Editing an antibody against thioredoxin

The starting design is an antibody Fv, a pair of heavy and light variable domains, with its binding loops resting on a patch of helices and loops on a dipteran thioredoxin. All structures here, and the direction of every change in binding, come from computation and have not been checked by measurement.

Target sequence: MVYTVTSKSDFDQQLENAGDKLVVVDFFATWCGPCKMIAPRLQELSNEYADKIVVIKVDVDECEDVAMEYNISSMPTFLFIKKKQELEKFAGANAEKLLATIQKHA

Starting design: VH: EVQLVQSGAEVKKPGSSVKVSCKASGGNFRTDLISWVRQAPGQGLEWMGGIFVLFGSANYAQKFQGRVTITADESTSTAYMELSSLRSEDTAVYYCARSTDDDFQNLDSWGQGTLVTVSS VL: NFMLTQPHSVSESPGKTVTISCTRSSGSIRRSDVYWYQQRPGSAPTTVIYRDDQRPSGVPDRFSGSIDSSSNSASLTISGLKTEDEADYYCQSFDFKGAAMVFGGGTKLTVL

Here is the predicted structure of the unmutated complex.
């Protein structure tokens, strides 16, 4: 299941709730074409790896403070966190890299 | 390699409209962002707007909201910019430029430019 | 909305180094990546730096980009200046709130 956070406190709660699972964070904007294009693939991966990952989405226009905290400067950007520690971050709608990065850390 | 070929120069009267075309070849037009950037004589670059082709959704600079319409036709790999209610201040070279879905901020290929002259 | 401010012109001799600044008026320069374009007279712009400090294939390594958070600016540095570097240079960033690209005013580089 892919969950869109509503605030920084919601974001922090989702990190806490993830336990030992890999958290895949999708930073997006509603006007962003590449963000919309990769969204179906992200949903598929969320379902396929449901026992190992948690997928959350952050709308950078609604949650600017989260985007600033993680230095998000382009979109889409994918952030990979485990036990509140950033493991990897990359920008661009690269579905192949998204899968490979999940497999690497999950 | 992507090439963007624009329609030819135009001379227009104040109050009329102009529609400039931008035909893409050699890339993946469907997943591209096509932007329109103009440059008045002796002036800098000014972003007018852009379209994410796959979704047909366009975004416009506030200055041009209501006067500019940007569209794309996937079947011909061609983007269009139409500017209405022309004024002498709209005299400029109009460029199309594209970005890929890997980095929509990078205008990595540009058309040759289309001179639009608005004179009374 | 923010503006990107560049010096109107800079000049330097062949073989020397020039730096062109790009200062963001509001919000952090680090909120959006900075891109640099070269435009020779009569030609369309071409990218010389993307994502702050990356060079496209074919751009010489004497072109470099950097970010200075303390002055809230980006810089394009051209070392070993050549006469063919004489051009207009534009920085560009993105205003996510307005879903809009923002260009700097441009800098004319003269190589004397």
């Amino acid at each position: 299941m892919v969950y869109t956070v509503t605030s920084k406190s919601d974001f922090d709660q989702q990190l806490e709730n993830a336990g030992d699972k890999l958290v895949v964070v999708d930073f997006f904007a509603t006007w962003c074409g590449p963000c919309k294009m990769i969204a179906p693939r992200l949903q598929e991966l969320s379902n396929e790896y449901a026992d190992k990952i948690v997928v959350i989405k952050v709308d950078v226009d609604e949650c600017e403070d989260v985007a600033m905290e993680y230095n998000i400067s382009s979109m889409p950007t994918f952030l990979f966190i485990k036990k509140k520690q950033e493991l990897e971050k990359f920008a661009g709608a690269n579905a192949e890299k998204l899968l490979a990065t999940i497999q690497k850390h999950a | 390699e992507v090439q963007l070929v624009q329609s030819g120069a135009e001379v227009k009267k104040p109050g009329s409209s102009v529609k400039v075309s931008c035909k893409a070849s050699g890339g993946n037009f469907r997943t591209d962002l096509i932007s329109w950037v103009r440059q008045a004589p002796g002036q800098g670059l000014e972003w007018m707007g852009g379209i994410f082709v796959l979704f047909g959704s366009a975004n416009y600079a506030q200055k041009f909201q209501g006067r500019v319409t940007i569209t794309a036709d996937e079947s011909t790999s061609t983007a269009y910019m139409e500017l209405s209610s022309l004024r002498s201040e709209d005299t400029a070279v109009y460029y199309c430029a594209r970005s890929t879905d890997d980095d929509f901020q990078n205008l990595d290929s540009w058309g040759q430019g289309t001179l639009v002259t608005v004179s009374s | 909305n923010f503006m990107l401010t560049q010096p109107h012109s800079v000049s330097e001799s062949p073989g020397k180094t020039v730096t062109i600044s790009c200062t963001r008026s509001s919000g952090s320069i680090r909120r959006s990546d900075v891109y640099w374009y070269q435009q020779r007279p009569g030609s369309a712009p071409t990218t010389v730096i993307y994502r702050d400090d990356q060079r496209p294939s074919g751009v010489p390594d004497r072109f470099s980009g950097s970010i200075d958070s303390s002055s809230n600016s980006a810089s394009l540095t051209i070392s070993g200046l050549k006469t063919e570097d004489e051009a207009d240079y534009y920085c560009q960033s993105f205003d996510f709130k307005g879903a809009a690209m923002v260009f700097g005013g441009g800098t004319k580089l003269t190589v004397l």

Residues are numbered sequentially along each chain, without a standard antibody scheme, and the binder's residues are labelled heavy or light.

The heavy chain covers the target's stretch from Trp31 to Met37. Heavy Phe52 lies across target Trp31, Cys32, Gly33 and Pro34, while heavy Thr31, Leu54, Phe55 and Asp101 gather around target Met37. Heavy Phe104 meets target Trp31 and Met75, and light Phe94, Phe96 and Ala99 lean on the same tryptophan. Elsewhere, light Asp33 hydrogen-bonds to target Ser73, light Lys97 forms a salt bridge with target Glu64, and light Arg31 rests against target Met68. Each step ranks a variant against the running best, which at first is this design.

Introducing heavy Q105H into the binder is predicted to lower its affinity for the target sharply, so the starting design stays. Heavy Gln105, in CDR-H3, only grazes target Ser73 and Ser74. With histidine there, the antibody cannot be placed on the target with any confidence. A rigid ring may fit poorly where a flexible amide sits, but such faint original contacts do not explain the size of the loss.

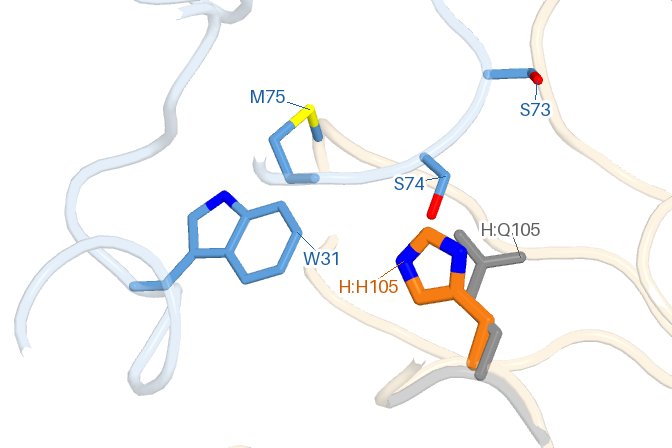
Heavy Q105H, with the old side chain in gray, the new one in orange, and target Trp31, Ser73, Ser74 and Met75 in blue. The close-ups each come from a single predicted structure, whose polar contacts are dashed; only those that persist from model to model count as bonds in the text.

Carrying light R51I, the binder is expected to be weaker than the running best, and the edit is dropped. Light Arg51, in CDR-L2, just reaches Ala91 on a strand of the target, whereas isoleucine makes no lasting contact. The shorter, branched side chain probably cannot span the gap, and it has no polar tip to offer the target's backbone.

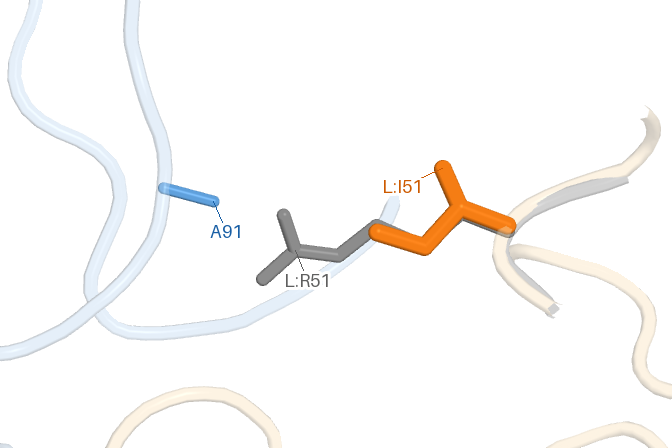
Light R51I beside target Ala91.

Versus the running best, the light A99P variant is predicted to be the stronger binder, and it takes over. Both alanine and proline at this CDR-L3 position sit against target Trp31, so the partner is unchanged. Proline rings often stack well on aromatic faces, and they also restrict the backbone. The gain could come from a snugger fit on the tryptophan, a steadier loop, or both.

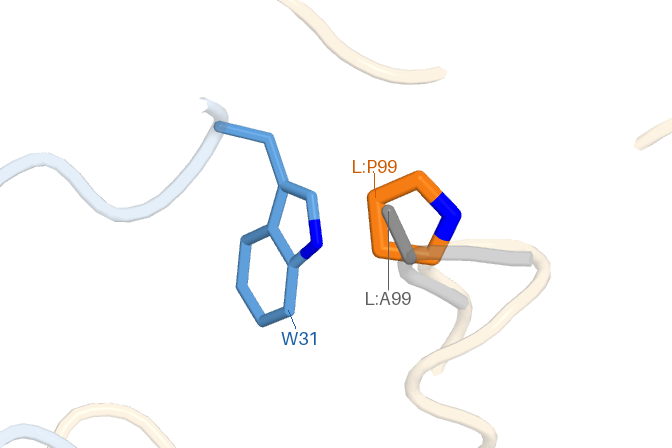
Light A99P next to target Trp31.

Consider heavy V53P, which is computed to worsen binding greatly and is not kept. Neither valine nor proline at this CDR-H2 position has a stable contact with the target, and the losses appear elsewhere. Heavy Asp101 gives up a backbone hydrogen bond that it makes with target Ala93 in the running best, and light Phe96 comes away from target Ser73. Proline may distort the loop between heavy Phe52 and Leu54, both of which touch the target, and so shift how the whole antibody sits.

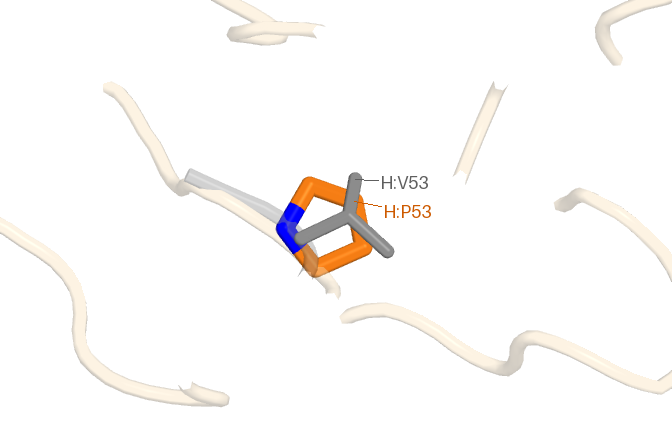
Heavy V53P, with no target residue near enough to be drawn.

In our computational screen, light F96V is predicted to leave binding about unchanged, so phenylalanine remains. Light Phe96, in CDR-L3, lies against target Trp31, Ser73 and Met75 and has a backbone hydrogen bond to that tryptophan. Valine keeps the bond but loses the packing. The large ring apparently contributes less than its contacts suggest.

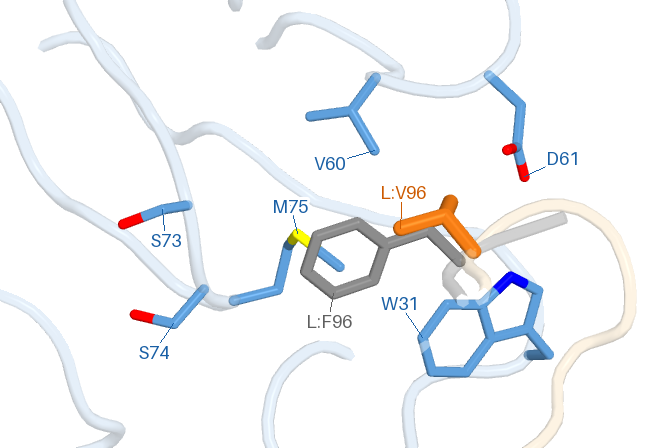
Light F96V among target Trp31, Val60, Asp61, Ser73, Ser74 and Met75.

With the running best as the baseline, heavy F55E lowers predicted affinity for the target and is set aside. Heavy Phe55, in CDR-H2, covers Gly33, Lys36 and Met37 on a target helix. Glutamate stays against the lysine and forms a salt bridge with it, but leaves the glycine and methionine. A surface charge pair has to compete with water, and here it seems not to repay the lost nonpolar packing.

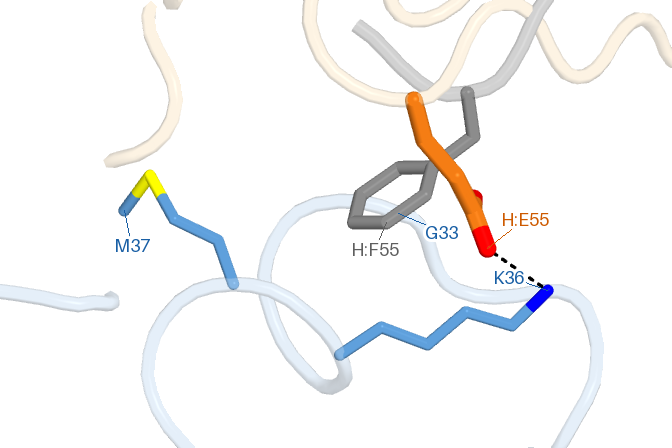
Heavy F55E with target Gly33, Lys36 and Met37.

Introducing heavy D102L into the binder raises its modelled affinity, and the edit joins light A99P in the running best. Heavy Asp102, in CDR-H3, skims the target from Ala91 to Asn94. Leucine settles against target Asn94, and light Arg51 gains a hydrogen bond to the backbone of target Ala91. A plausible reading is that aspartate pays to shed water without finding a good partner, while an uncharged side chain lets the surfaces close up.

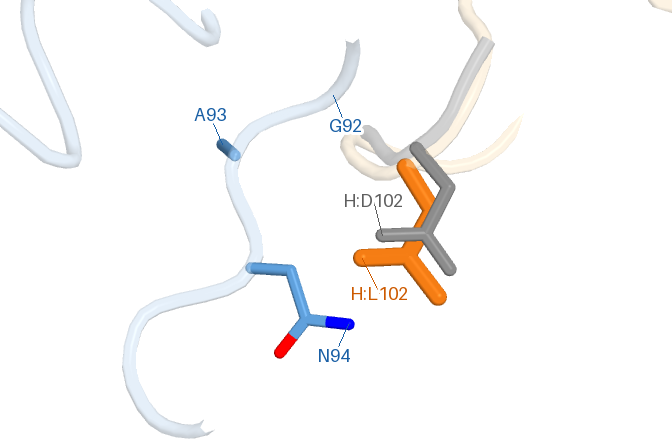
Heavy D102L alongside target Gly92, Ala93 and Asn94.

Carrying heavy F104E, the binder is predicted to be far weaker than the running best, which stands. Heavy Phe104, in CDR-H3, at this point touches target Trp31, Pro34 and Met75, and glutamate retains only the tryptophan. Its neighbours rearrange too. Heavy Asp101 leaves target Pro34 and Met37, and heavy Phe52 trades target Cys32 for Met37. Heavy Leu33 picks up target Pro34, and heavy Gln105 bonds to the backbone of target Ser73, but these gains do not compensate. The likely cost is that of putting a charge into a greasy patch that the ring fills well.

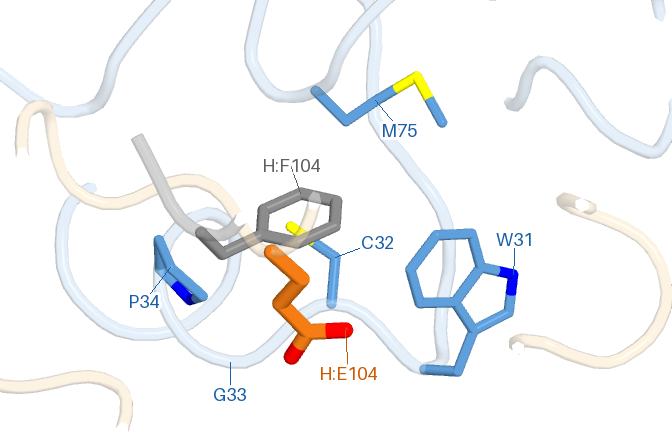
Heavy F104E with target Trp31, Cys32, Gly33, Pro34 and Met75.

Versus the running best, the light K97N variant is computed to be the weaker binder, so lysine stays. Light Lys97, in CDR-L3, makes a salt bridge with Glu64 on a target helix. Asparagine is shorter and neutral, and it hardly reaches the glutamate. Losing the charge pair is the simplest explanation for this step.

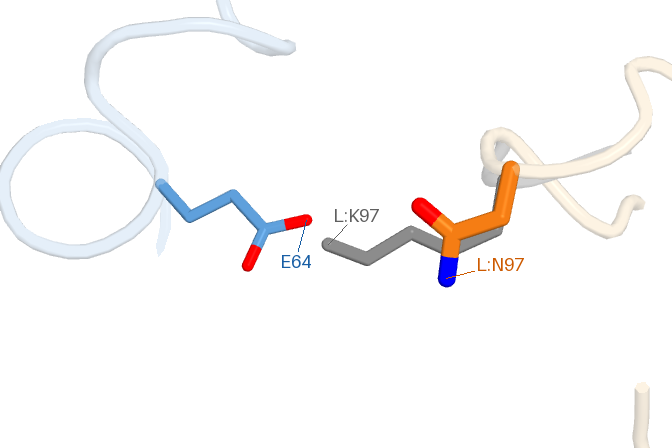
Light K97N opposite target Glu64.

Consider heavy D101F, which is expected to worsen binding and is not carried forward. Heavy Asp101, in CDR-H3, rests on target Pro34 and Met37 while its backbone hydrogen-bonds to that of target Ala93. Phenylalanine touches all of these residues but loses the bond. Heavy Leu33, Trp47 and Ser57 gain contacts with target Trp31, yet heavy Phe104 leaves it, heavy Leu102 leaves target Asn94, and light Arg51 loses its bond to target Ala91. The bulky ring seems to push the antibody into a less favorable seat.

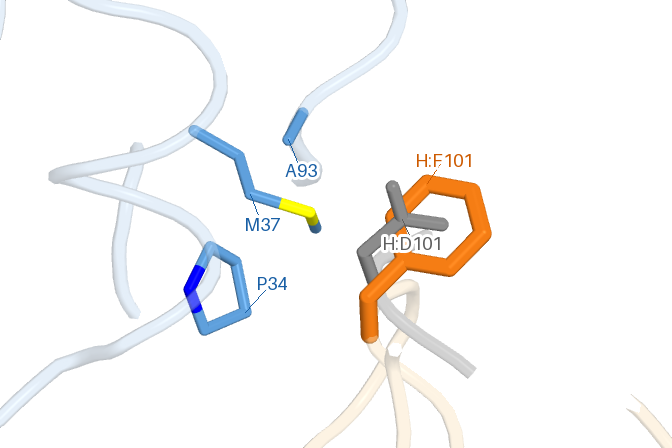
Heavy D101F near target Pro34, Met37 and Ala93.

In our computational screen, light F96D is predicted to weaken binding severely, and the running best is unchanged. Light Phe96 contacts target Trp31, Ser73 and Met75, but the aspartate variant has no reliable bound arrangement from which to read new contacts. Since valine is tolerated here, losing the ring is unlikely to be the main problem. A negative charge beside the target's tryptophan and methionine is the more probable cause.

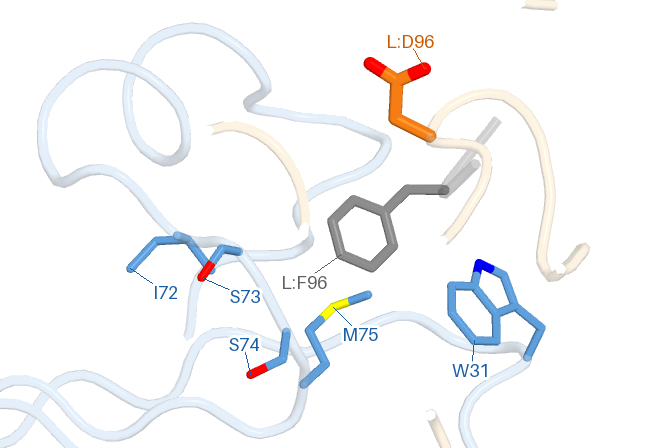
Light F96D, laid onto the earlier design's pose, with target Trp31, Ile72, Ser73, Ser74 and Met75.

With the running best as the baseline, heavy D101P raises predicted affinity, and it is kept along with light A99P and heavy D102L. Proline preserves aspartate's packing on target Pro34 and Met37, as well as the backbone bond with target Ala93. Nearby, heavy Leu33 gains target Pro34 and heavy Phe52 exchanges target Cys32 for Met37, while heavy Phe55 lets go of target Gly33 and heavy Phe104 of target Pro34. Given how phenylalanine fares here, removing the charge is not enough. Proline probably suits the site because it is compact as well as nonpolar, and it may hold the backbone in its bonding shape.

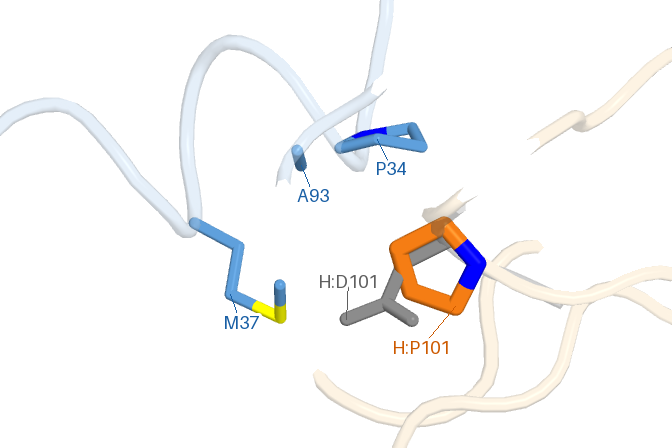
Heavy D101P near target Pro34, Met37 and Ala93.

Introducing heavy F52L into the binder lowers its computed affinity, so the edit is left out. Heavy Phe52, in CDR-H2, now spans target Gly33, Pro34 and Met37, whereas leucine reaches only the glycine. Both side chains are hydrophobic, which suggests that the breadth of the flat ring is what matters against this helix.

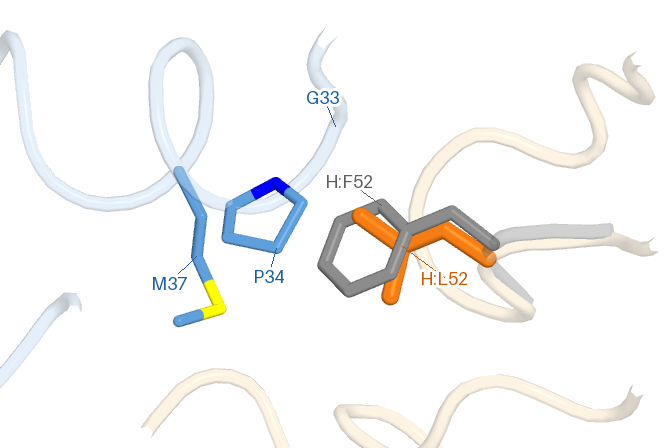
Heavy F52L with target Gly33, Pro34 and Met37.

Carrying light F96V, now on the updated background, the binder is predicted to bind much like the running best, and phenylalanine is again retained. Valine stays against target Trp31 but gives up the ring's contacts with target Ser73 and Met75. As in the earlier step with this edit, a smaller nonpolar side chain appears to be sufficient.

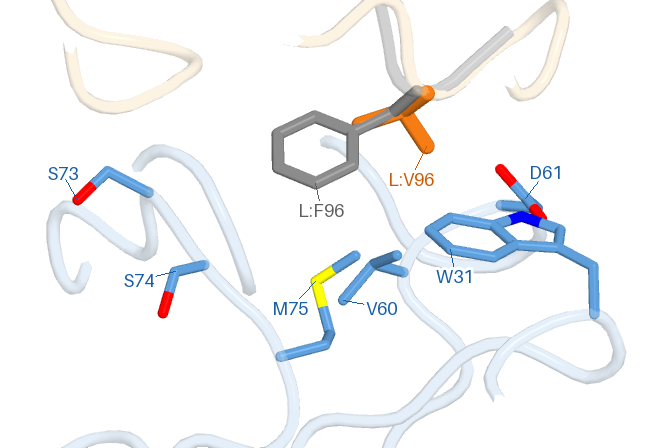
Light F96V with target Trp31, Val60, Asp61, Ser73, Ser74 and Met75.

Versus the running best, the heavy N106L variant is modelled as an about equally good binder, and it is not adopted. Although the position is in CDR-H3, neither asparagine nor leucine holds a contact with the target. Added hydrophobic surface presumably does little when it has nothing on the target to meet.

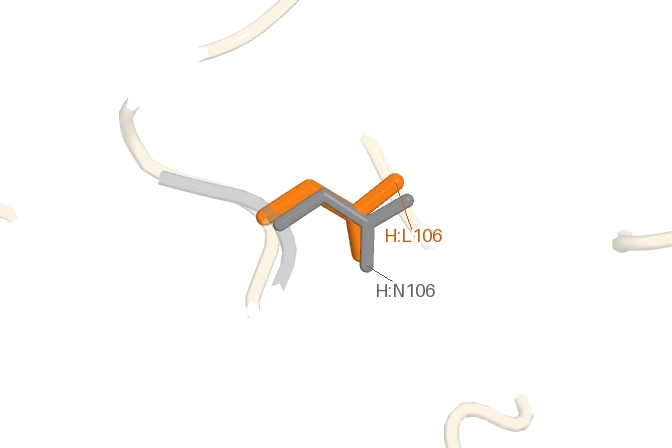
Heavy N106L, with no target residue close enough to appear.

Consider heavy F55Y, which is expected to leave binding about where it is, so the running best keeps phenylalanine. Both rings lie against target Lys36 and Met37, and tyrosine's hydroxyl adds no evident bond. Set beside the glutamate result, this suggests that the position rewards nonpolar coverage of the helix, which either ring can supply.

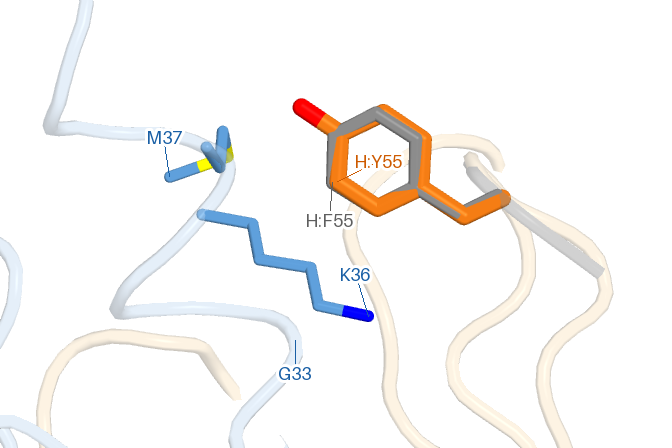
Heavy F55Y beside target Gly33, Lys36 and Met37.

In our computational screen, light D33P is predicted to weaken binding, and aspartate stays. Light Asp33, in CDR-L1, sits against target Ser73 and holds it through both backbone and side-chain hydrogen bonding. Proline still touches the serine but makes no such bonds. It has neither a backbone NH nor a polar side chain, which probably accounts for the loss.

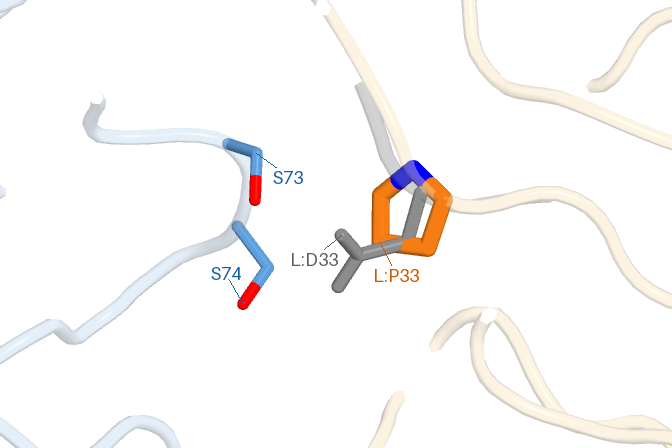
Light D33P next to target Ser73 and Ser74.

The best design overall combines light A99P + heavy D102L + heavy D101P. It is predicted to bind far better than the starting design, and its interface is modelled with confidence.

Final design: VH: EVQLVQSGAEVKKPGSSVKVSCKASGGNFRTDLISWVRQAPGQGLEWMGGIFVLFGSANYAQKFQGRVTITADESTSTAYMELSSLRSEDTAVYYCARSTPLDFQNLDSWGQGTLVTVSS VL: NFMLTQPHSVSESPGKTVTISCTRSSGSIRRSDVYWYQQRPGSAPTTVIYRDDQRPSGVPDRFSGSIDSSSNSASLTISGLKTEDEADYYCQSFDFKGPAMVFGGGTKLTVL

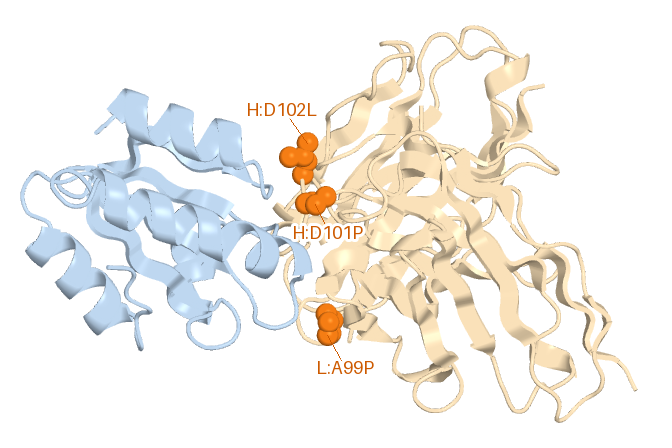
The whole final complex, with the target in pale blue, the binder in pale orange, and the side chains that differ from the start as orange spheres.

Against this thioredoxin, the predictions favor a close nonpolar cover over target Trp31, Pro34, Met37 and Met75. Aromatic rings at heavy 52, 55 and 104 carry much of it, with tyrosine as good as phenylalanine at heavy 55. Light 96 accepts either phenylalanine or valine. Proline is favored at light 99, against target Trp31, and at heavy 101, where it keeps the backbone bond to target Ala93. Leucine is preferred to aspartate at heavy 102, beside target Asn94.

Around that cover, the predictions favor polar residues with definite partners: light Asp33 for target Ser73, light Lys97 for target Glu64, and light Arg51 for the backbone of target Ala91. They argue against acidic side chains at heavy 55, heavy 104 and light 96, a bulky ring at heavy 101, and histidine in place of heavy Gln105. They also disfavor proline where it removes hydrogen bonds, as at light 33, or where it may bend a loop that carries other contacts, as at heavy 53.